# Swapping residues in a minibinder against an HTH gntR-type domain-containing protein

The target is an HTH gntR-type domain-containing protein from Curtobacterium.

Target sequence: MTRSLGGAESTAARLRAAIAGGDHLPGAQLSEERLSEELGVSRNTLREAFRLLAQERLVEHVFHRGVFVRRLTPDDVRDLYAARRVLETAGVRACTPDSPALSDAVAAVDAAHTAAVTGRWGEVGTADIRFHAALVRAVPSGRLHGLMDSLLAEMRLAFLSTDDPAAFHADFVERNRAIVTALLAGDRDAAASLLGDYLDDAERTLVAAATDGTAPA

Starting binder: SVERRLRAIREYFRRFKRSVLKYMKEAKKDNSEESKKALRFVRKLYDSQREFYRIFKRRLKKEER

This is the structural model for those sequences.
């Protein structure tokens, strides 16, 4: 028996995927009329989907203007990375060489490598998100996993705001593999240090991109 | 154990190395600028990961003593 998502949940999932894929860039207006026709759903269903996406901080309602894909400010990026440091460091320190979470992290790094060498940079970004989510799954708390998933959905917007998402991801592919190697070696201190340097560098790059994005190029 | 962890990082690096060699062989068949760019990227990635493997291998062997 196949279960379907509720209309609003299914619609939100479709829009979330479209936003992550770059079909609707940060700052773009989401037309209720056009999207209800394109997605084959009622306007009520779409409004509910927008409410779900707003709770996830992927869209925002702008008075008199409608619904827009969110654009992260420099402070949003800093706050997001502060949260990631706490959650992901906890994940790394809970991770053992035998952890199922480590197997998932290895698979994500391998997928990123395959995508990068074949030029599929959207898939590299997806694999990067899966990698960082996998680290947090080493902590046995479904609440923390859900919080991390929300942070990473928002991170996709930050990636899309850079001029060259491919160039951004290329700089970090090797660093994730280094973290995995440290974890396989059982060196959680080295893994945490590599992760911290990674997050610091990524934050700096995305804060700069968010700062520049307030002025049209 | 140290021996198990050494085996794990060795097999992980060997699998990575096989993947790199396969892509380099395929990329060399095409003389496009995109293939040349991919080869430089994969070479950089391989060199970096070989260095990390050597570092952790040495640290694990020191721990065993």
């Amino acid at each position: 028996m196949t279960r379907s998502l509720g209309g609003a949940e299914s619609t939100a999932a479709r829009l979330r995927a479209a936003i992550a894929g770059g079909d609707h860039l940060p700052g773009a207006q989401l037309s209720e009329e056009r999207l209800s026709e394109e997605l084959g759903v009622s306007r009520n269903t779409l409004r509910e989907a927008f409410r779900l996406l707003a709770q996830e901080r992927l869209v925002e309602h702008v008075f008199h203007r409608g619904v827009f894909v969110r654009r992260l400010t420099p402070d949003d990026v800093r706050d997001l990375y502060a949260a990631r440091r706490v959650l992901e460091t906890a994940g790394v320190r809970a991770c053992t060489p035998d952890s199922p979470a480590l197997s998932d992290a290895v698979a994500a790094v391998d997928a990123a490598h395959t995508a990068a060498v074949t030029g599929r940079w959207g898939e590299v970004g997806t694999a990067d998100i899966r990698f960082h989510a996998a680290l947090v799954r080493a902590v046995p708390s479904g609440r923390l996993h859900g919080l991390m998933d929300s942070l990473l959905a928002e991170m996709r917007l930050a990636f899309l705001s850079t001029d060259d998402p491919a160039a951004f991801h290329a700089d970090f592919v090797e660093r994730n593999r280094a973290i995995v190697t440290a974890l396989l070696a059982g060196d959680r201190d080295a893994a945490a240090s590599l992760l911290g340097d990674y997050l610091d560098d990524a934050e700096r790059t995305l804060v700069a991109a968010a700062t520049d994005g307030t002025a049209p190029a | 154990s140290v021996e198990r962890r050494l085996r794990a990082i060795r097999e992980y690096f060997r699998r990575f190395k096989r993947s790199v060699l396969k892509y380099m062989k395929e990329a060399k068949k095409d003389n496009s600028e995109e293939s040349k760019k991919a080869l430089r990227f994969v070479r950089k990635l391989y060199d970096s990961q070989r260095e990390f493997y050597r570092i952790f291998k040495r640290r694990l062997k020191k721990e065993e003593r």

All structures and binding outcomes here come from computation, and none has been measured.

## Along the binder's first helix

Step 1: What does R5K do to the starting design?

Result: Predicted affinity decreases sharply, and the swap is dropped. The binder's R5 lies against the target's P97 and A185 and hydrogen bonds to the backbone of A185. With lysine, the model cannot place the binder reliably. Since the positive charge is retained, the loss probably concerns arginine's reach and its broad, hydrogen-bonding tip.

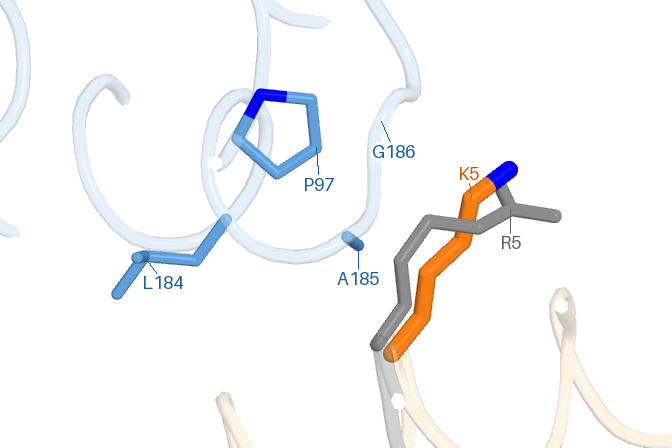
R5K near the target's P97, L184, A185 and G186, with the old side chain gray, the new one orange and target residues blue. Each close-up shows one of several predicted models, with close polar atoms joined by dashes; a bond that most other predictions lack is treated as absent in the text.

Step 2: How does I9E, one turn along the helix, fare?

Result: The variant is expected to be a much weaker binder, so I9 stays. This isoleucine rests on the target's L184 and A185, and with glutamate the binding arrangement becomes uncertain. A charge is probably costly against a nonpolar surface that cannot compensate for the water it displaces.

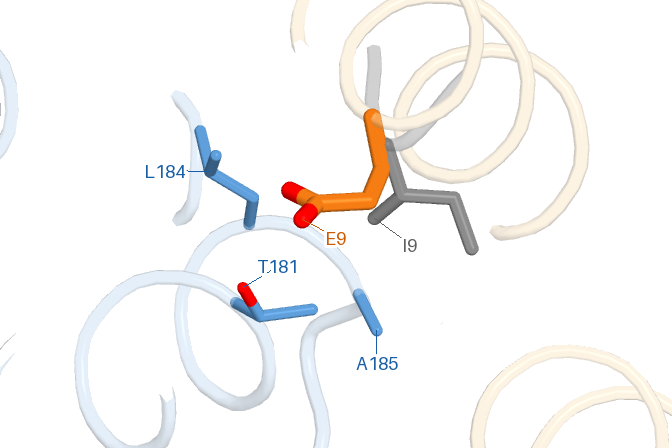
I9E, overlaid on the earlier design's pose, near the target's T181, L184 and A185.

Step 3: What happens when Y12F removes a hydroxyl group?

Result: Predicted affinity increases, and this becomes the best design so far. The binder's Y12 touches the target's V106, R177, V180 and L184 and hydrogen bonds to R177. Phenylalanine gives up that bond, keeps the packing and also reaches V109. This largely hydrophobic patch seems to suit a plain ring better than a ring with a polar tip.

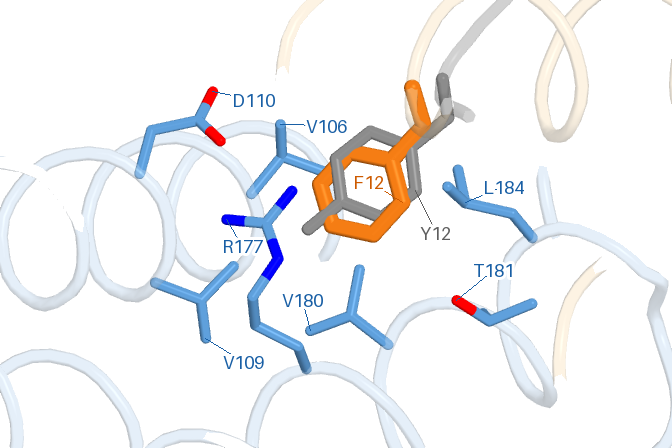
Y12F among the target's V106, V109, R177, V180 and L184.

Step 4: With F12 in place, what does R5Y do?

Result: It is expected to make a far weaker binder and is set aside. The model no longer settles on a complex. Tyrosine is large and can donate a hydrogen bond, but its rigid ring probably cannot copy the way arginine lies along the target's P97 and reaches the A185 backbone.

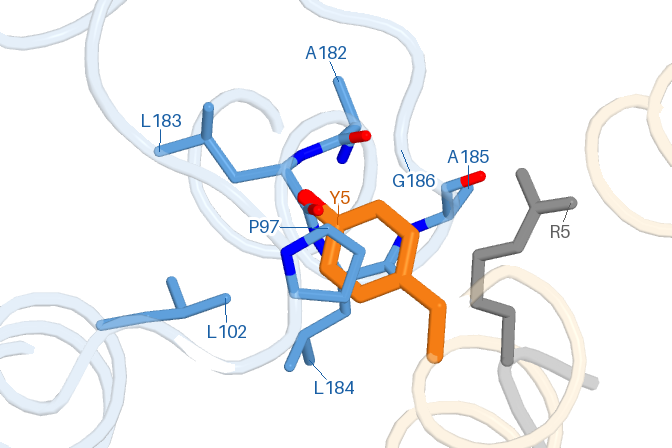
R5Y, overlaid on the earlier design's pose, near the target's P97, L184, A185 and G186.

Step 5: And R4Q, at the neighboring position?

Result: Predicted affinity is essentially unchanged, and the best design so far keeps R4. That arginine forms a salt bridge with the target's D98, whereas glutamine makes no lasting contact. The bridge appears to contribute little, as is common for charge pairs exposed to water.

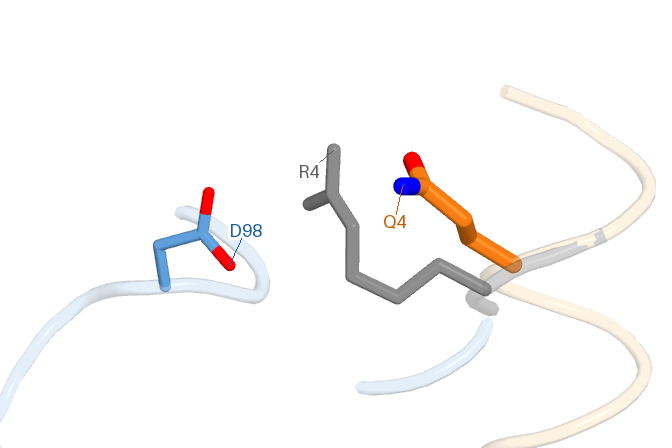
R4Q beside the target's D98.

## Across both binder helices

Step 6: What comes of Y23W/Q49I, one swap in each helix?

Result: Predicted affinity decreases steeply, and neither swap is kept. The binder's Y23 touches the target's V117 and hydrogen bonds to its backbone, while Q49 bonds to the backbone of E174 and lies against R177. The variant has no dependable placement. Isoleucine's side chain cannot hydrogen bond and tryptophan may be too bulky, but their effects cannot be separated here.

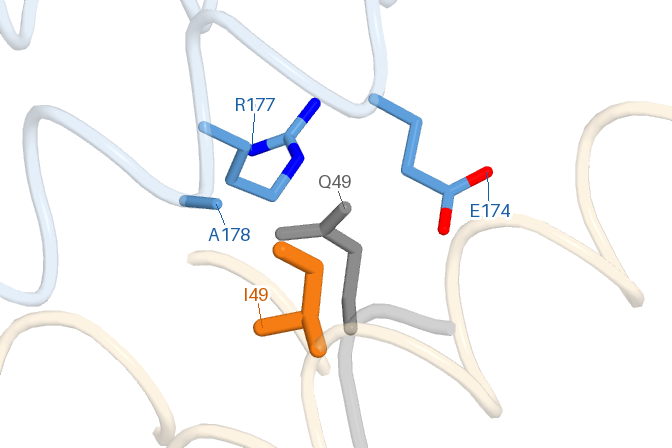
Q49I near the target's E174, R177 and A178.

Step 7: What happens when F16Y adds a hydroxyl group?

Result: The design is expected to be a stronger binder and becomes the best design so far. Like F16, the binder's Y16 sits against the target's H113 and R177, and it also reaches E174. These polar neighbors plausibly welcome a hydroxyl more than the hydrophobic ones around position 12 do. The gain comes despite losses elsewhere: Y23's hydrogen bond to the target's V117, F41's contact with A116 and V42's with V117.

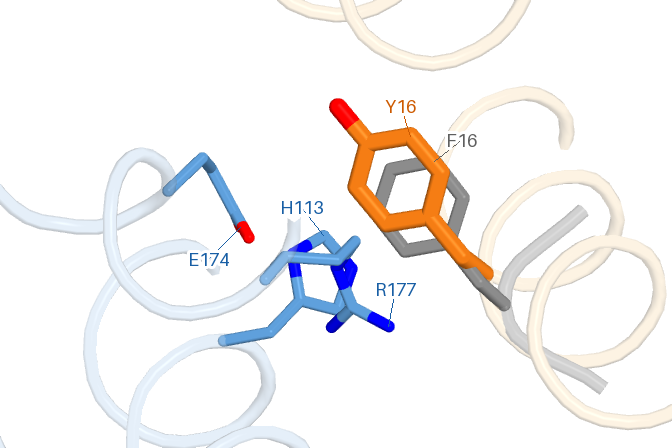
F16Y with the target's H113, E174 and R177.

Step 8: How does V20P, within the first helix, turn out?

Result: Predicted affinity decreases greatly, so V20 remains. The valine only grazes the target's H113, yet with proline the model finds no convincing complex. Proline lacks the backbone NH that a helix relies on, so it probably distorts the segment carrying the binder's Y16 and S19.

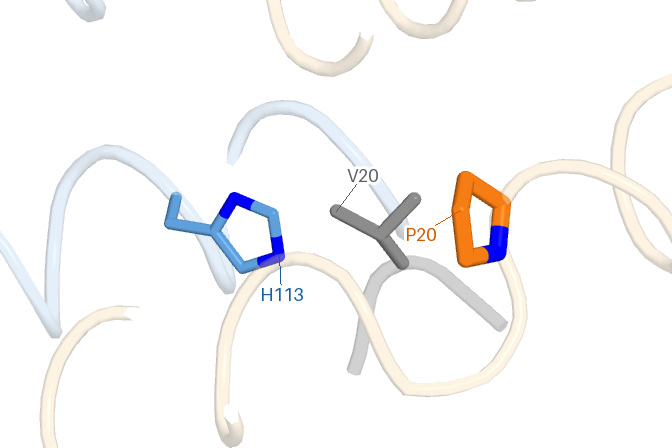
V20P beside the target's H113.

Step 9: What about S48G, in the second helix?

Result: This variant is expected to be a much weaker binder and is discarded. The binder's S48 hydrogen bonds to the target's E174 in the starting design, but by now has no persistent contact, and glycine has none either. The contacts do not explain the drop. Glycine's flexibility may destabilize the helix.

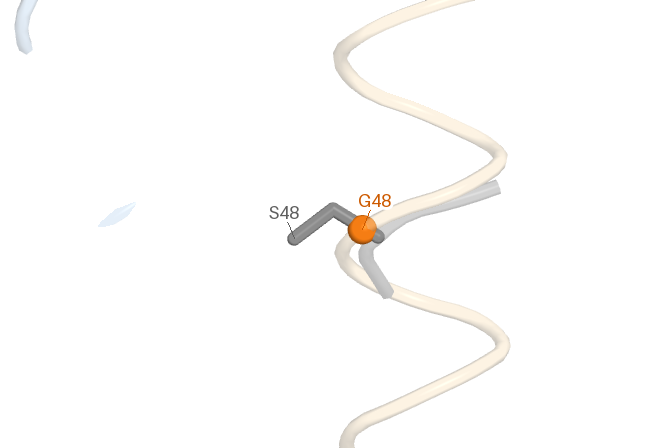
S48G, with no target residue close enough to be drawn.

Step 10: What does Q49H do on its own?

Result: Predicted affinity decreases by a wide margin, and Q49 is retained. Histidine still touches the target's R177 but loses glutamine's packing against E174 and its hydrogen bond to that residue's backbone. The binder also shifts, so that its Y16 leaves the target's E174 and its F52 leaves L194. Glutamine's flexible amide may help position the binder, which would also fit the loss in the pair containing Q49I.

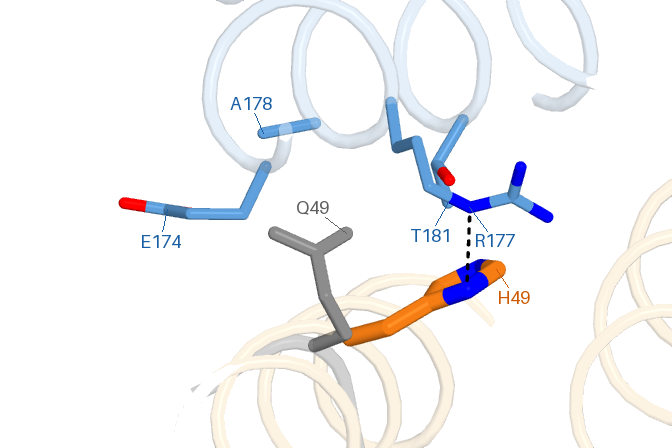
Q49H near the target's E174, R177, A178 and T181.

Step 11: How does F41L, from aromatic to aliphatic, compare?

Result: A far weaker binder is expected, and the swap is not adopted. The binder's F41 rests against the target's A170, while leucine makes no consistent contact. Being hydrophobic is apparently not enough here, and the longer, broader ring may be needed to reach this small alanine.

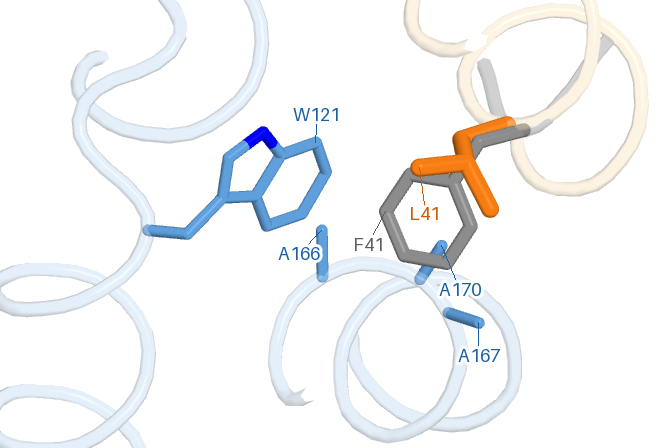
F41L, with the old binder overlaid on the new pose, near the target's W121, A166, A167 and A170.

## The flanks of the interface

Step 12: What is the effect of S19E/R59K?

Result: Predicted affinity decreases heavily, and both swaps are dropped. The binder's S19 touches and hydrogen bonds to the target's H113, and R59 forms a salt bridge with D187. After the swaps, the binder's placement is unreliable. Glutamate may crowd the space that serine fits, and lysine may pair less well with the aspartate. Either or both could be responsible.

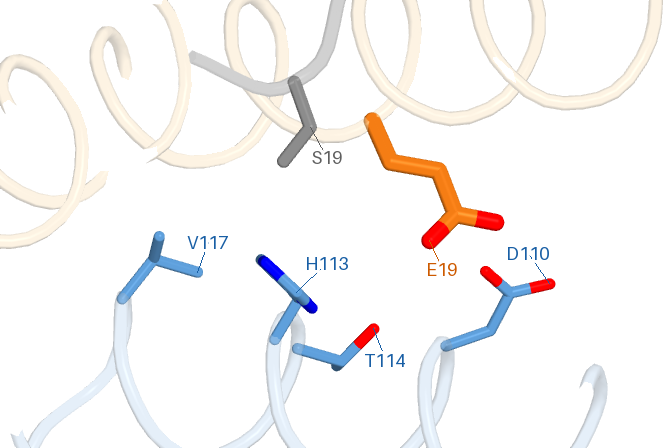
S19E near the target's D110, H113, T114 and V117.

Step 13: What happens when A8I enlarges a small side chain?

Result: The variant is expected to be a much weaker binder, so A8 stays. The alanine just brushes the target's L184, and isoleucine leaves the model unsure where the binder sits. A light contact need not mean spare room: the branched side chain may crowd L184, and it also favors a helix less than alanine does.

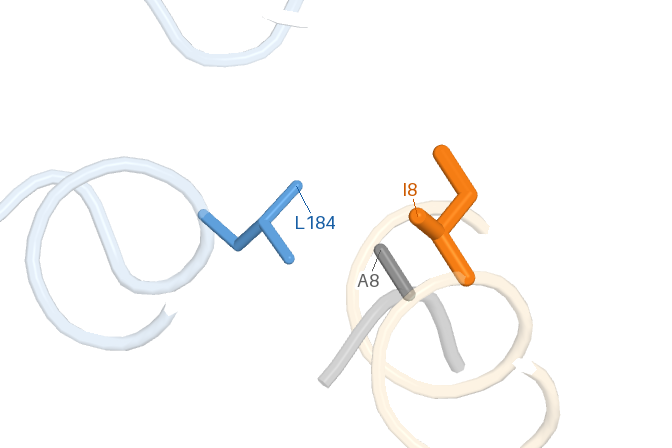
A8I beside the target's L184.

Step 14: How does R15Y fare?

Result: Predicted affinity decreases markedly, and the best design so far is unchanged. The binder's R15 forms a salt bridge with the target's D110. Neutral tyrosine cannot replace that pairing, and no well-defined complex emerges. This bridge may matter more than the one at R4, although a poor fit of the ring could also contribute.

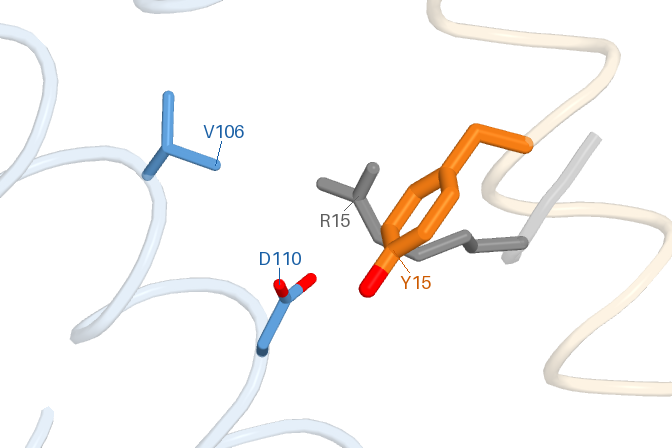
R15Y near the target's V106 and D110.

Step 15: What comes of combining R5H/Y16L?

Result: Together they are expected to give a far weaker binder, and neither is carried forward. The model cannot locate the binder with confidence. Histidine probably falls short of R5's reach to the target's P97 and A185, and leucine lacks the ring that Y16 sets against H113, E174 and R177. The loss agrees with the other swaps of R5, but cannot be assigned to one position.

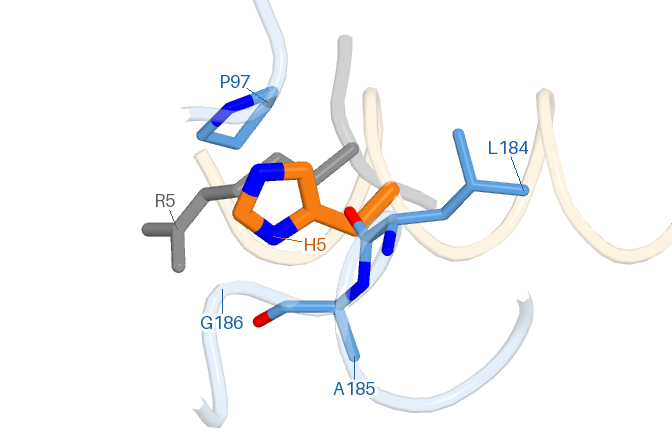
R5H near the target's P97, L184, A185 and G186.

Step 16: What does R59L do, near the end of the second helix?

Result: Predicted affinity decreases sharply, so R59 is kept. Leucine cannot form arginine's salt bridge with the target's D187, and the binding mode becomes uncertain. This suggests that the bridge matters. Whether lysine could maintain it remains open, because R59K appears only alongside S19E.

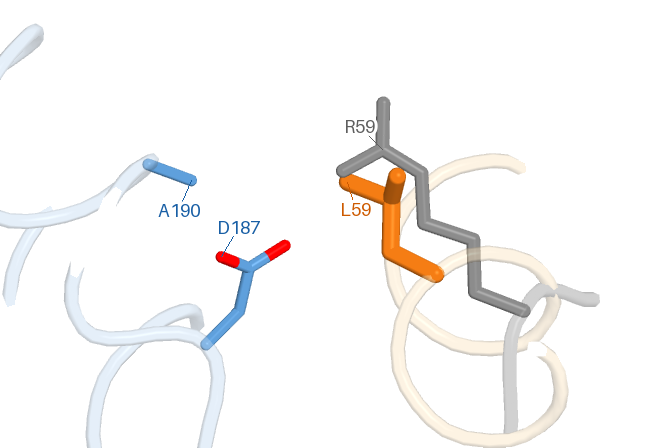
R59L, overlaid on the earlier design's pose, near the target's D187 and A190.

## Around the target's V117 and E174

Step 17: How does V42Y/L45K, in the second helix, turn out?

Result: Predicted affinity increases, and the pair joins the best design so far. Beforehand, the binder's V42 has no stable contact and L45 only skims the target's E174. Now Y42 reaches the target's V117, while K45 forms a salt bridge with D171 and lies along E174. The binder's Y16 and Q49 also gain hydrogen bonds to E174, and contact with the target's T181 passes from F56 to F52. A longer reach and a positive charge beside acidic residues are both plausible benefits, but neither swap is tested alone.

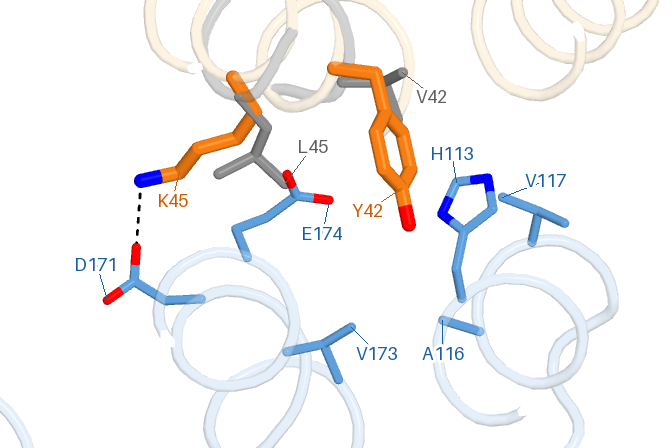
V42Y/L45K near the target's V117, D171, V173 and E174.

Step 18: What does Y16Q do to this design?

Result: It is expected to make a much weaker binder, and Y16 stays. The tyrosine lies against the target's H113, E174 and R177 and now hydrogen bonds to E174. Glutamine can also form hydrogen bonds, yet it yields no trustworthy complex. Together with F16Y and the pair containing Y16L, this suggests that the ring provides the fit and the hydroxyl adds to it.

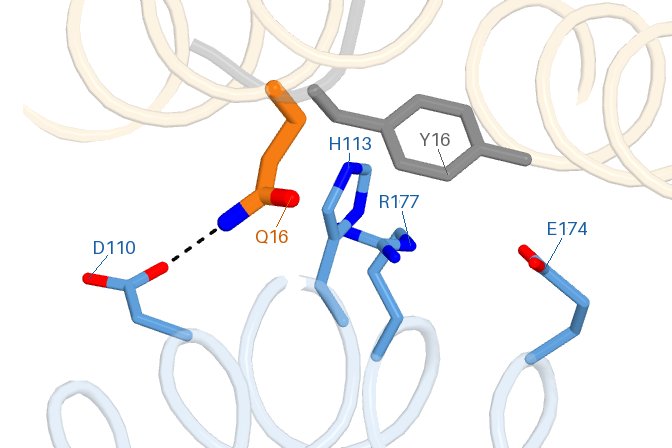
Y16Q near the target's D110, H113, E174 and R177.

## The resulting interface

The best design overall carries Y12F/F16Y/V42Y/L45K. It is expected to be a far stronger binder than the starting design, and its interface is modelled with confidence.

Final binder: SVERRLRAIREFFRRYKRSVLKYMKEAKKDNSEESKKALRFYRKKYDSQREFYRIFKRRLKKEER

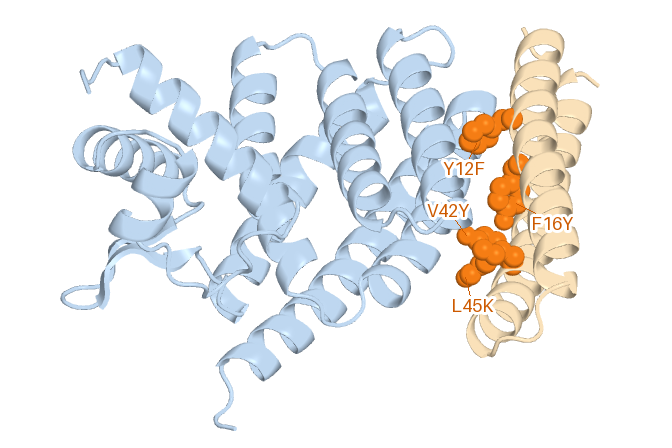
The whole final complex, with the target pale blue, the binder pale orange and the side chains that differ from the start as orange spheres.

## What this target wants from a binder

The predictions favor rings matched to their surroundings: phenylalanine at binder position 12 against the target's V106, V109, V180 and L184, tyrosine at 16 among H113, E174 and R177, and phenylalanine at 41 against A170. Beside the target's L184, they favor a small A8 and a nonpolar I9. The binder's F52, F56 and L60 extend the packing over the target's A178, A182 and A185, though no step tests them.

Among polar residues, the predictions favor the binder's R5 and Q49 for their hydrogen bonds to the target's backbone at A185 and E174. They also favor R15 opposite D110 and R59 opposite D187, while R4 appears dispensable. Y42 and K45 are favored as a pair, facing the target's V117 and D171. The binder's S19 and Y23 contact H113 and V117, but their individual importance is unresolved.

The predictions argue against charge at binder position 9, branched bulk at 8, losing the rings at 16 or 41, and even a conservative replacement of R5. They also disfavor proline at 20 and glycine at 48, where the helices probably need support despite little contact with the target.